The binder covers a mostly helical surface of valine--tRNA ligase from Gammaproteobacteria, running along one long helix and over the helical stretches and loops just before it. The target sequence may be a single domain of the enzyme, and the binder is an antibody Fv. Every structure and outcome here comes from a prediction model, and real binding may differ.

Target: MADLIDKEAELARLAKEVAKLDKDISLAEGKLNNPKFTDKAPAEIIAKEQEKLAQAQQAKEKLLQHKVRIETL

Starting design: VH: EVKLVESGGGLVQPGGSLKLSCATSGFSFKYTWMYWVRQNSEKRLEWVAFILEYGGNAFYADIVKGRFTISRDNAKNTLYLQMSRLKSEDTAMYYCTRQQLVRSPSGGLVPIFGDWGQGTLVTVSA VL: DIQMTQTTSSLSASLGDRVTISCRASQDVKNWLNWYQQKPDGTVKLLIFYASRLHSGVPSRFSGSGSGTDYSLTISNLEQEDIATYFCQQIVRIRFTFGGGTKLEIL

Co-folded model of the target and the binder:
């Protein structure tokens, strides 16, 4: 029972972290998918958004991999 | 070791269609901006299309917009270019390349294209 | 779009020579400029990024210089393997463009 409770609490915490990263991803994608931004912004500014998006997506993948490991305990 | 291998080129009549593929390995494909760059008979290089990470937005050179569609399959680490209504001026060697971001001396991120495939030849001729 | 011009389309030199390949931009590219080597078999390799930074694995006889609208690639102590076409690329805009290339032949 204690092991199941710890597992459920950890999965809930990971879900909240993933949801925050999904929001960050959506905001960065919104900018990069906007032609007014991509056609006008300097490449340096676009590269900053690209890095931010990539970092958030990579962080999300690591959390999902951790979630799978916990689910299989 | 990064690998990029293009395929699907060939001889096609004007107005025809072809689909190019670029099979990749050795890097995190789904987090990488992917590009098609072509080289014509005069040896000029020009980007044709690129696609953002995941299934992000696609960008097209004006001369191919509406005729070409870039897409990606992240599960297969493969990039595609669907070409339609081909014209003689689309005759070129088509290269697949990836963007990487590296730090400049000032700390800003600079795009580079350090890995290219060998290319696949598309010939549009009556 | 930013036009990139390599005025010299073909260049001949001898083994051991120092050669300089020029690239001019239609507007200031602020050192956001890369150099590429294309071998006769079509293989493309990055040589220099950010105007002057040597890419990993590139021999130190390659160097880049310049600023503003005028940039150069220098190959010192020319070797047989340096037979290739050399392209500059501006990356200051997301819609990057290449120069027309400079073909290097060794006498």
């Amino acid at each position: 029972m204690a092991d199941l409770i710890d597992k459920e609490a950890e999965l809930a915490r990971l879900a909240k972290e993933v949801a925050k990263l999904d929001k960050d991803i959506s905001l960065a994608e919104g900018k990069l998918n906007n032609p007014k931004f991509t056609d006008k912004a300097p490449a340096e500014i676009i590269a900053k958004e690209q890095e931010k998006l990539a970092q958030a997506q990579q962080a999300k993948e690591k959390l999902l991999q951790h979630k799978v490991r916990i689910e299989t305990l | 070791e990064v690998k990029l291998v293009e395929s699907g080129g060939g001889l096609v009549q004007p107005g025809g269609s072809l689909k190019l593929s670029c099979a990749t390995s050795g890097f995190s494909f789904k987090y990488t901006w992917m590009y098609w760059v072509r080289q014509n008979s005069e040896k000029r290089l020009e980007w044709v299309a690129f696609i953002l990470e995941y299934g992000g937005n696609a960008f097209y050179a004006d001369i191919v917009k509406g005729r070409f569609t870039i897409s990606r399959d992240n599960a297969k680490n493969t990039l595609y270019l669907q070409m339609s209504r081909l014209k003689s001026e689309d005759t070129a060697m088509y290269y697949c390349t990836r963007q990487q971001l590296v730090r400049s001396p000032s700390g800003g991120l600079v795009p580079i294209f350090g890995d290219w495939g060998q290319g696949t030849l598309v010939t549009v001729s009556a | 779009d930013i036009q990139m011009t390599q005025t010299t389309s073909s260049l001949s030199a001898s083994l051991g020579d120092r050669v300089t390949i020029s690239c001019r931009a239609s507007q200031d590219v602020k050192n956001w400029l890369n150099w590429y080597q294309q071998k006769p078999d079509g293989t493309v390799k990055l040589l220099i990024f950010y105007a002057s930074r040597l890419h990993s694995g590139v021999p130190s006889r390659f160097s880049g210089s310049g600023s503003g609208t005028d940039y150069s690639l220098t190959i010192s102590n020319l070797e047989q393997e340096d037979i290739a076409t050399y392209f500059c690329q501006q990356i200051v805009r997301i819609r990057f463009t290449f120069g027309g290339g400079t073909k290097l032949e060794i006498l």

Binder residues are marked HC (heavy chain) or LC (light chain), and unmarked residues belong to the target. Numbering runs sequentially along each chain. Each trial is compared with the working design, the best one so far.

## Trial 1: HC R103H

HC R103, in CDR-H3, becomes histidine. Its contacts are unknown, since the model cannot place the starting design reliably. The variant is inferior by the score. It has no dependable pose either, so contacts cannot explain the drop.

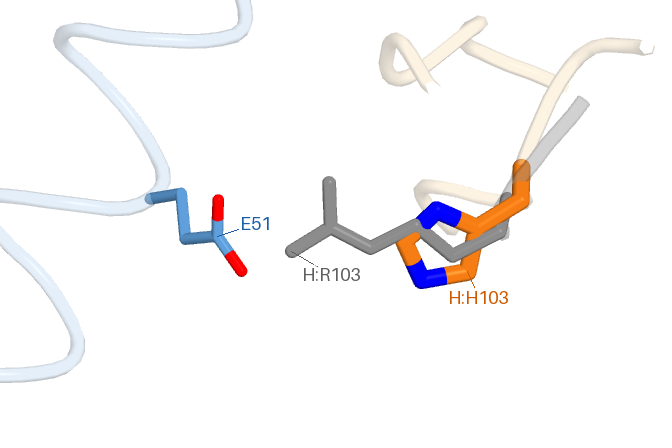
HC R103H near target E51, with the old side chain gray, the new one orange and target residues blue. These views use one predicted model apiece and draw its polar contacts as dashes; some don't hold up in repeat predictions, and the text doesn't count them.

## Trial 2: HC E53Q and HC G108H

Still without a reliable pose, the starting design loses a negative charge in CDR-H2 through HC E53Q and gains a ring in CDR-H3 through HC G108H. The pair is predicted to stabilize the complex greatly and becomes the working design.

A defined interface appears, with HC Q53 against L53 and HC H108 hydrogen bonding to E44. A neutral amide may suit a leucine neighbor better than a carboxylate, while histidine offers a donor that glycine's side chain cannot. Either change could be responsible.

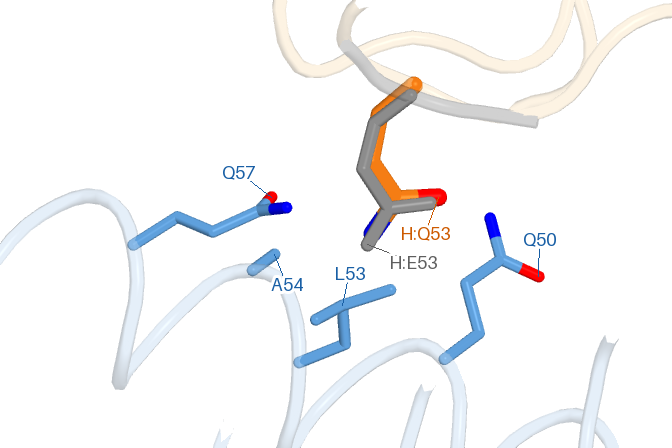
HC E53Q with target Q50, L53, A54 and Q57.

## Trial 3: HC Y31S and HC L101M

HC Y31, in CDR-H1, lies against Q57 and Q58 and hydrogen bonds to E61, while HC L101, in CDR-H3, rests on A47 and Q50. With serine and methionine in their places, the design is far less likely to bind, by the model.

HC M101 keeps the leucine's partners, but HC S31 has no lasting contact. The missing tyrosine is the likelier cause, though contacts also shift elsewhere.

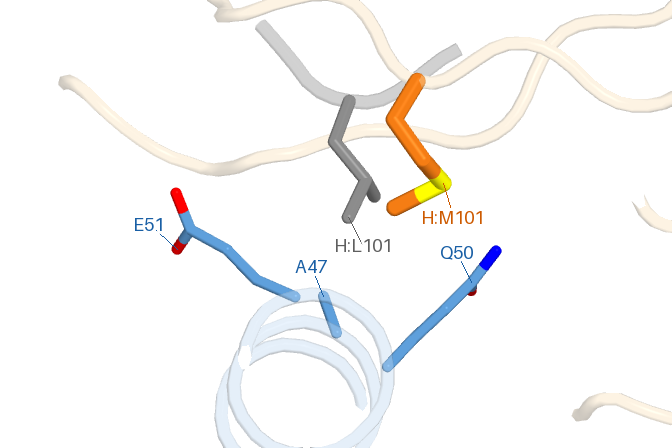
HC L101M with target A47, Q50 and E51.

## Trial 4: HC Y31G and LC R95F

HC Y31G strips away the side chain that meets Q57, Q58 and E61. In CDR-L3, LC R95F replaces an arginine that forms a salt bridge with D39. The score ranks this variant as far inferior. No reliable pose remains, plausibly because anchors at both ends of the site go at once.

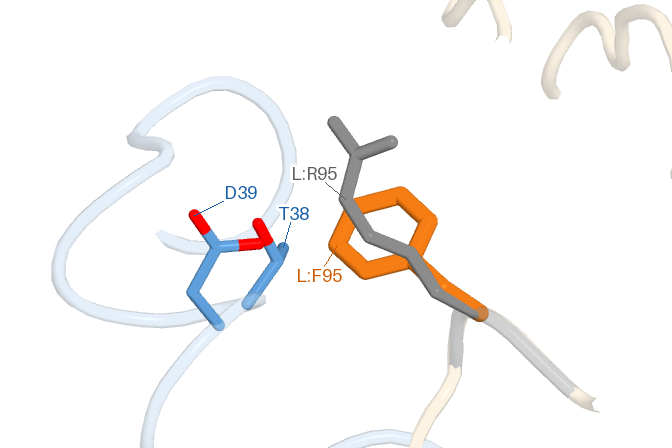
LC R95F laid onto the earlier design's pose, with target T38 and D39.

## Trial 5: HC Q53K

HC Q53, which sits against L53, becomes lysine. This single change is predicted to destabilize the complex severely, and the model can no longer place the antibody. A charge is probably costly beside that leucine, which would also fit the starting design's uncertain pose with glutamate here.

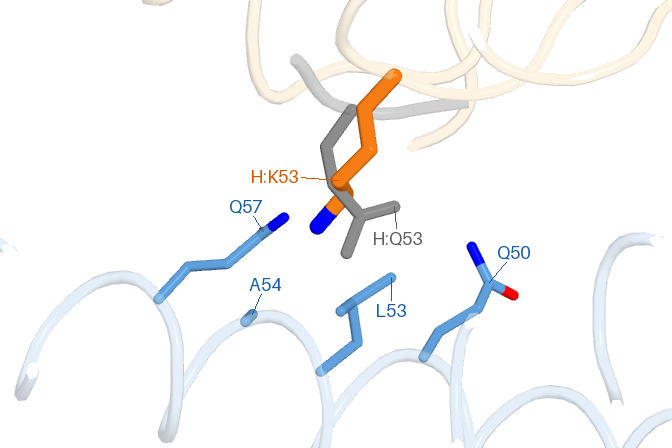
HC Q53K with target Q50, L53, A54 and Q57.

## Trial 6: HC L109N and LC V92Y

HC L109, in CDR-H3, covers A47, K48 and E51, and LC V92, in CDR-L3, makes a backbone-to-backbone hydrogen bond with A43. They become asparagine and tyrosine. By the model, binding is less likely.

LC Y92 preserves the backbone bond, while HC N109 trades its packing for a hydrogen bond to E51. That may be a poor exchange, although the tyrosine could contribute to the loss.

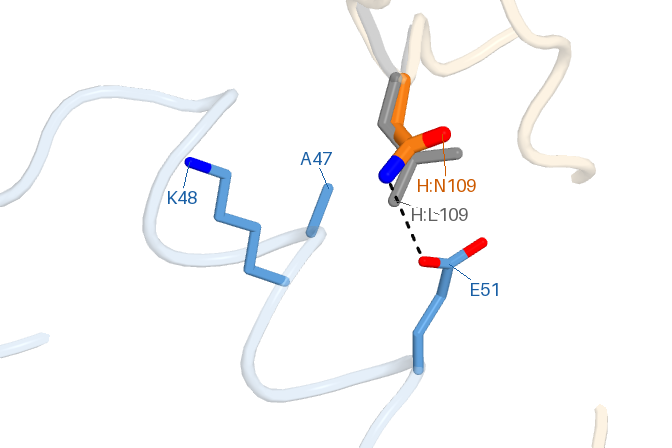
HC L109N with target A47, K48 and E51.

## Trial 7: HC Y31S and HC L101F

Serine again replaces HC Y31, the partner of Q57, Q58 and E61, and phenylalanine replaces HC L101, which meets A47 and Q50. The result is far inferior by the score. Unlike the methionine version in trial 3, it has no trustworthy pose, hinting that a rigid ring fits poorly at HC 101.

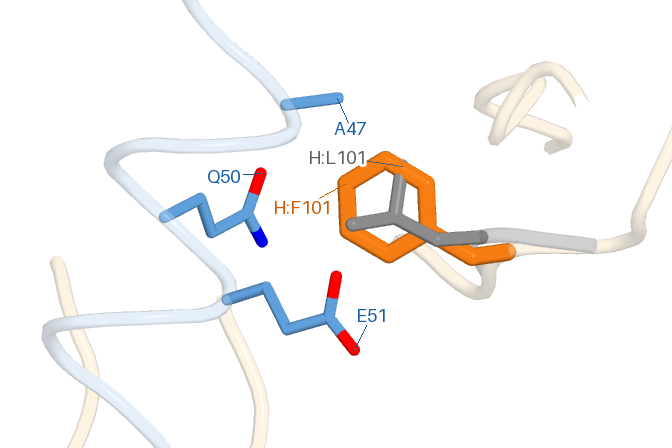
HC L101F with target A47, Q50 and E51.

## Trial 8: HC Y31N

HC Y31N alone alters the residue that spans Q57, Q58 and E61. It is predicted to destabilize the complex. HC N31 only grazes Q58, so polarity alone seems insufficient: tyrosine supplies both a broad ring and the reach to bond with E61.

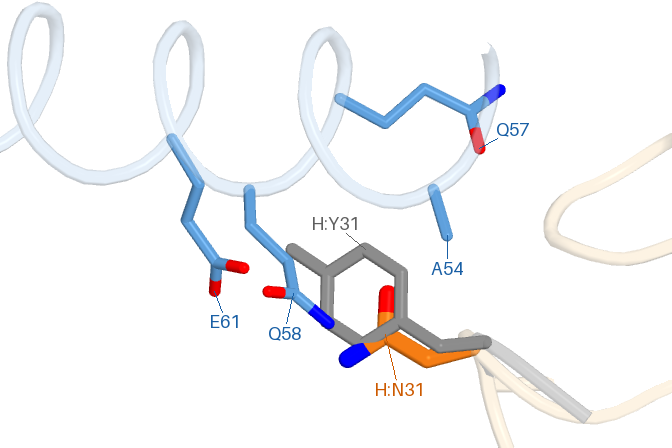
HC Y31N with target A54, Q57, Q58 and E61.

## Trial 9: HC N57R

HC N57, in CDR-H2, touches N33 and is changed to arginine. The design is more likely to bind, by the model, and the change is carried forward.

HC R57 still meets N33, extends across P35 and hydrogen bonds to T38. Its long aliphatic stem and terminal donors probably reach surface that asparagine cannot. Elsewhere, LC I94 gains contact with A43 and HC W33 loses L32.

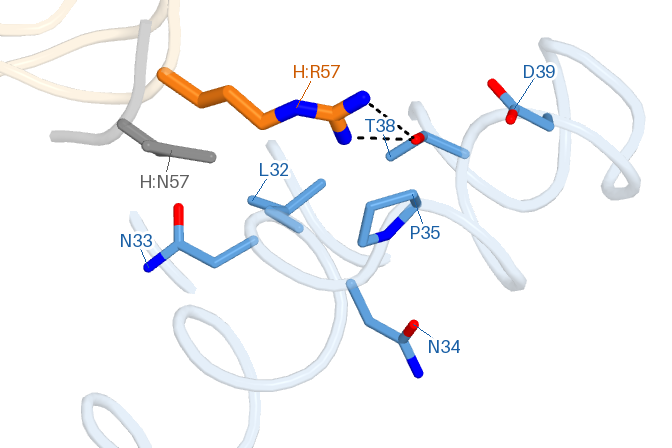
HC N57R with target L32, N33, P35 and T38.

## Trial 10: HC Y54D and LC I94T

HC Y54, in CDR-H2, leans on Q57, and LC I94, in CDR-L3, contacts A43 and I46. Substituting aspartate and threonine gives a design that is inferior by the score.

HC D54 makes no steady contact, LC T94 keeps only I46, and the bond from HC R57 to T38 disappears. Both changes remove nonpolar surface, which may explain the loss.

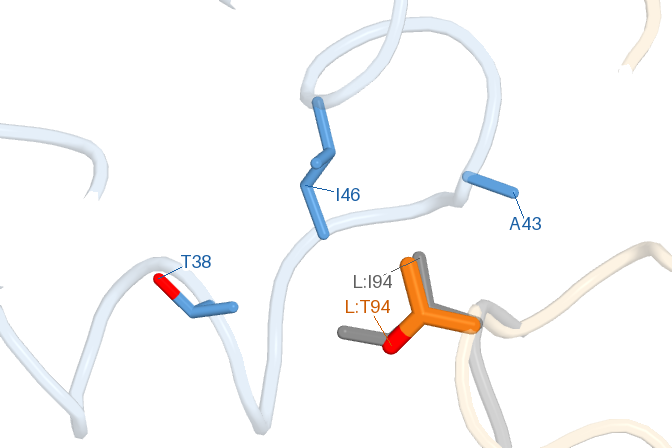
LC I94T with target T38, A43 and I46.

## Trial 11: HC L52I and LC R93H

HC L52, in CDR-H2, brushes L32 and becomes isoleucine. LC R93, in CDR-L3, hydrogen bonds to the K40 backbone and becomes histidine. Together they are predicted to destabilize the complex.

HC I52 meets L32 more fully, whereas LC H93 loses the bond and just skims A41, P42 and A43. These contacts do not settle which change is responsible.

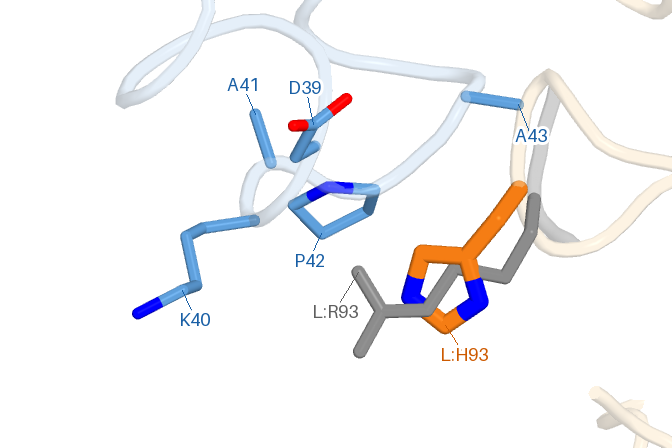
LC R93H with target K40, A41, P42 and A43.

## Trial 12: LC W32V and LC R93G

LC W32V shrinks a CDR-L1 residue that lies against E44, and LC R93G removes the side chain bonded to the K40 backbone. The pair is superior by the score, and both changes enter the working design.

LC V32 lightly touches A43, and LC G93 grazes A41, A43 and I46. HC W33 regains L32, LC I94 shifts from A43 to T38, and HC R57 leaves N33. Less bulk may let neighboring residues settle better. The K40 bond appears dispensable, so its loss may not explain trial 11.

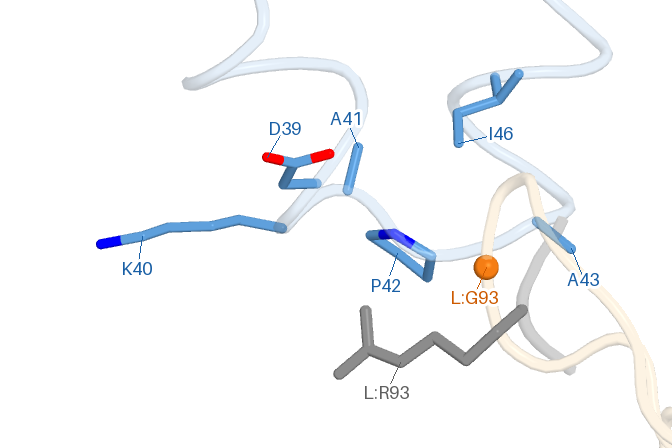
LC R93G with target K40, A41, A43 and I46.

## Trial 13: HC L109M and LC I91T

Methionine replaces HC L109, which covers A47, K48 and E51, and threonine replaces LC I91, a CDR-L3 residue at the edge of A43. The model finds this design much less likely to bind.

LC T91 still brushes A43, but HC M109 makes only glancing contacts. HC R103 also loses a salt bridge with E51, and LC I94 loses I46. Together with trial 6, this suggests that leucine's branched shape matters, though neither trial isolates it.

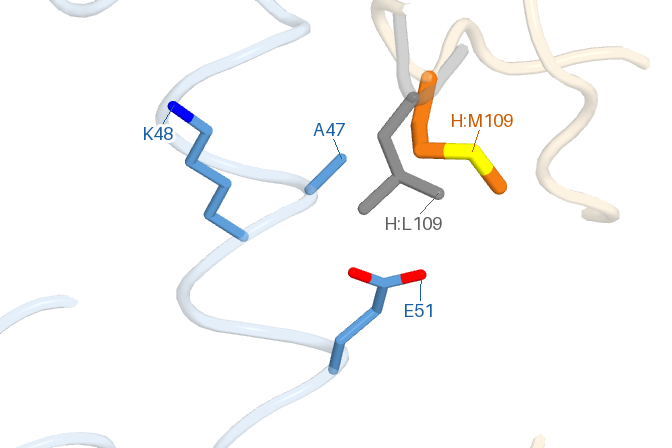
HC L109M with target A47, K48 and E51.

## Trial 14: HC Y31L and LC I94A

HC Y31, against Q57 and Q58 and bonded to E61, becomes leucine. LC I94, resting on T38 and I46, becomes alanine. The combination is predicted to destabilize the complex.

HC L31 meets A54 and Q58, and HC Y54 takes over the bond to E61. LC A94 forms a backbone bond with T38 but gives up its packing, while HC R57 loses bonds to T38 and the L32 backbone. The new contacts apparently fail to compensate.

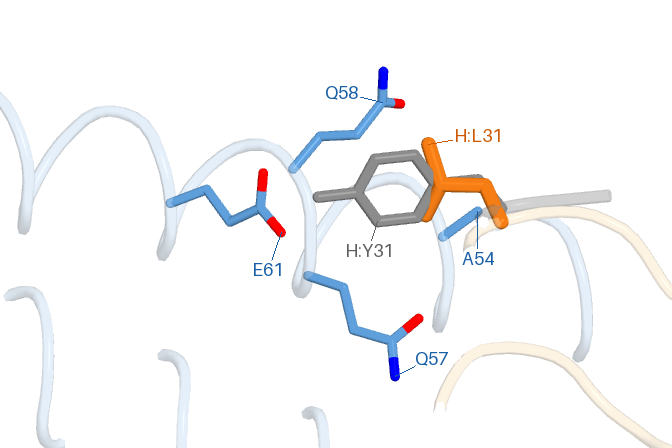
HC Y31L with target A54, Q57, Q58 and E61.

## Trial 15: LC R95E

LC R95E reverses the charge of the residue paired with D39. By the score, the variant is far inferior. LC E95 holds no stable contact, and HC R57 loses its bonds to T38 and the L32 backbone. Repulsion between carboxylates probably loosens this whole end of the interface.

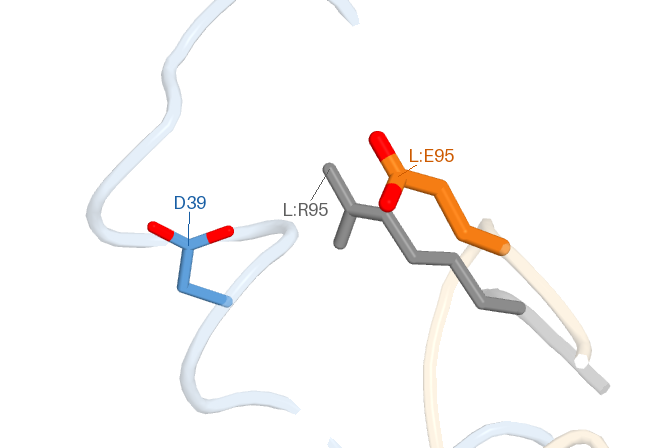
LC R95E with target D39.

## Trial 16: HC Q99E and LC I91Y

HC Q99, in CDR-H3, hydrogen bonds to Q50 and becomes glutamate, while LC I91, just touching A43, becomes tyrosine. Binding is far less likely, by the model, and no convincing pose survives. A buried charge or a crowded ring could be the cause.

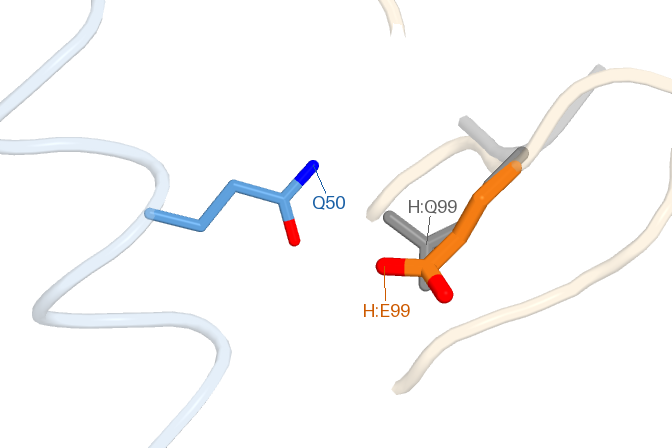
HC Q99E laid onto the earlier design's pose, with target Q50.

## Trial 17: HC G107P

HC G107, in CDR-H3, has only faint contact with E44 and is changed to proline. The score is essentially unchanged, and the working design keeps glycine. HC P107 stays off the target and HC L109 loses K48. This peripheral position seems to tolerate a stiffer backbone.

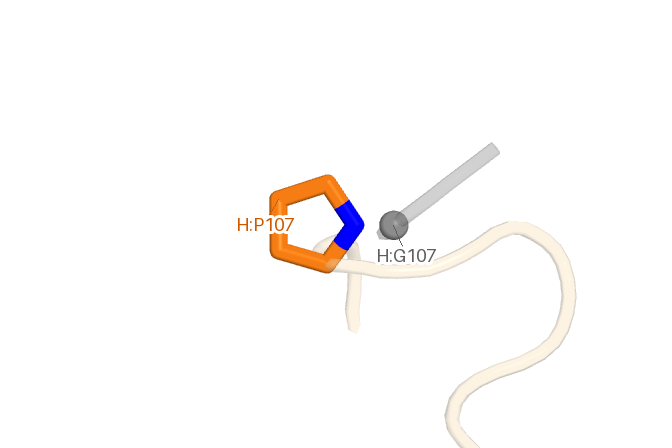
HC G107P, with no target residue close enough to be drawn.

## Trial 18: HC Q53S and LC G93W

HC Q53S shortens the side chain against L53, and LC G93W adds a large ring where glycine skims A41, A43 and I46. The pair is predicted to destabilize the complex strongly, leaving no reliable pose. Lost packing, crowding or both may be responsible.

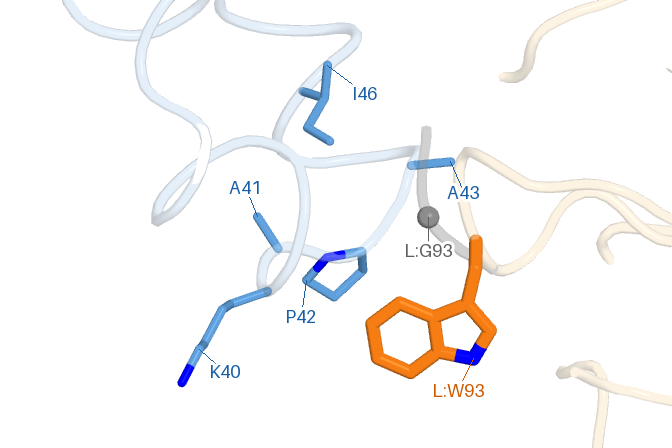
LC G93W with target K40, A41, P42, A43 and I46.

## What this target wants

The best design comes from trial 12 and carries HC E53Q, HC N57R, HC G108H, LC W32V and LC R93G. It is far superior to the start by the score, with a confidently predicted interface.

Final design: VH: EVKLVESGGGLVQPGGSLKLSCATSGFSFKYTWMYWVRQNSEKRLEWVAFILQYGGRAFYADIVKGRFTISRDNAKNTLYLQMSRLKSEDTAMYYCTRQQLVRSPSGHLVPIFGDWGQGTLVTVSA VL: DIQMTQTTSSLSASLGDRVTISCRASQDVKNVLNWYQQKPDGTVKLLIFYASRLHSGVPSRFSGSGSGTDYSLTISNLEQEDIATYFCQQIVGIRFTFGGGTKLEIL

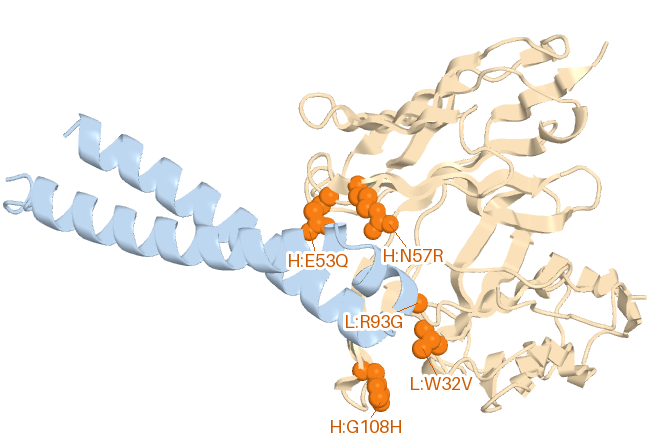
The final complex, with the target pale blue, the binder pale orange and the side chains that differ from the start as orange spheres.

The predictions favor positive or hydrogen-bonding partners for the target's acidic residues: LC R95 for D39, HC H108 for E44, HC R103 for E51, and HC K30 and HC Y31 for E61. Single changes support tyrosine at HC 31, neutral glutamine at HC 53 beside L53, and arginine at HC 57 reaching P35 and T38.

Between these anchors, the modelled interface uses leucines at HC 101 and HC 109 around A47, rings at HC W33 and HC Y54, and LC I94 against I46. HC Q99 bonds to Q50, and the LC V92 backbone to A43. Small residues at LC 32 and LC 93 are favored as a pair.

The predictions argue against shrinking HC Y31, putting a charge at HC 53 or facing D39 with an acid. Less certainly, since the evidence comes from paired changes, they disfavor replacing the CDR-H3 leucines or adding large rings at LC 91 and LC 93.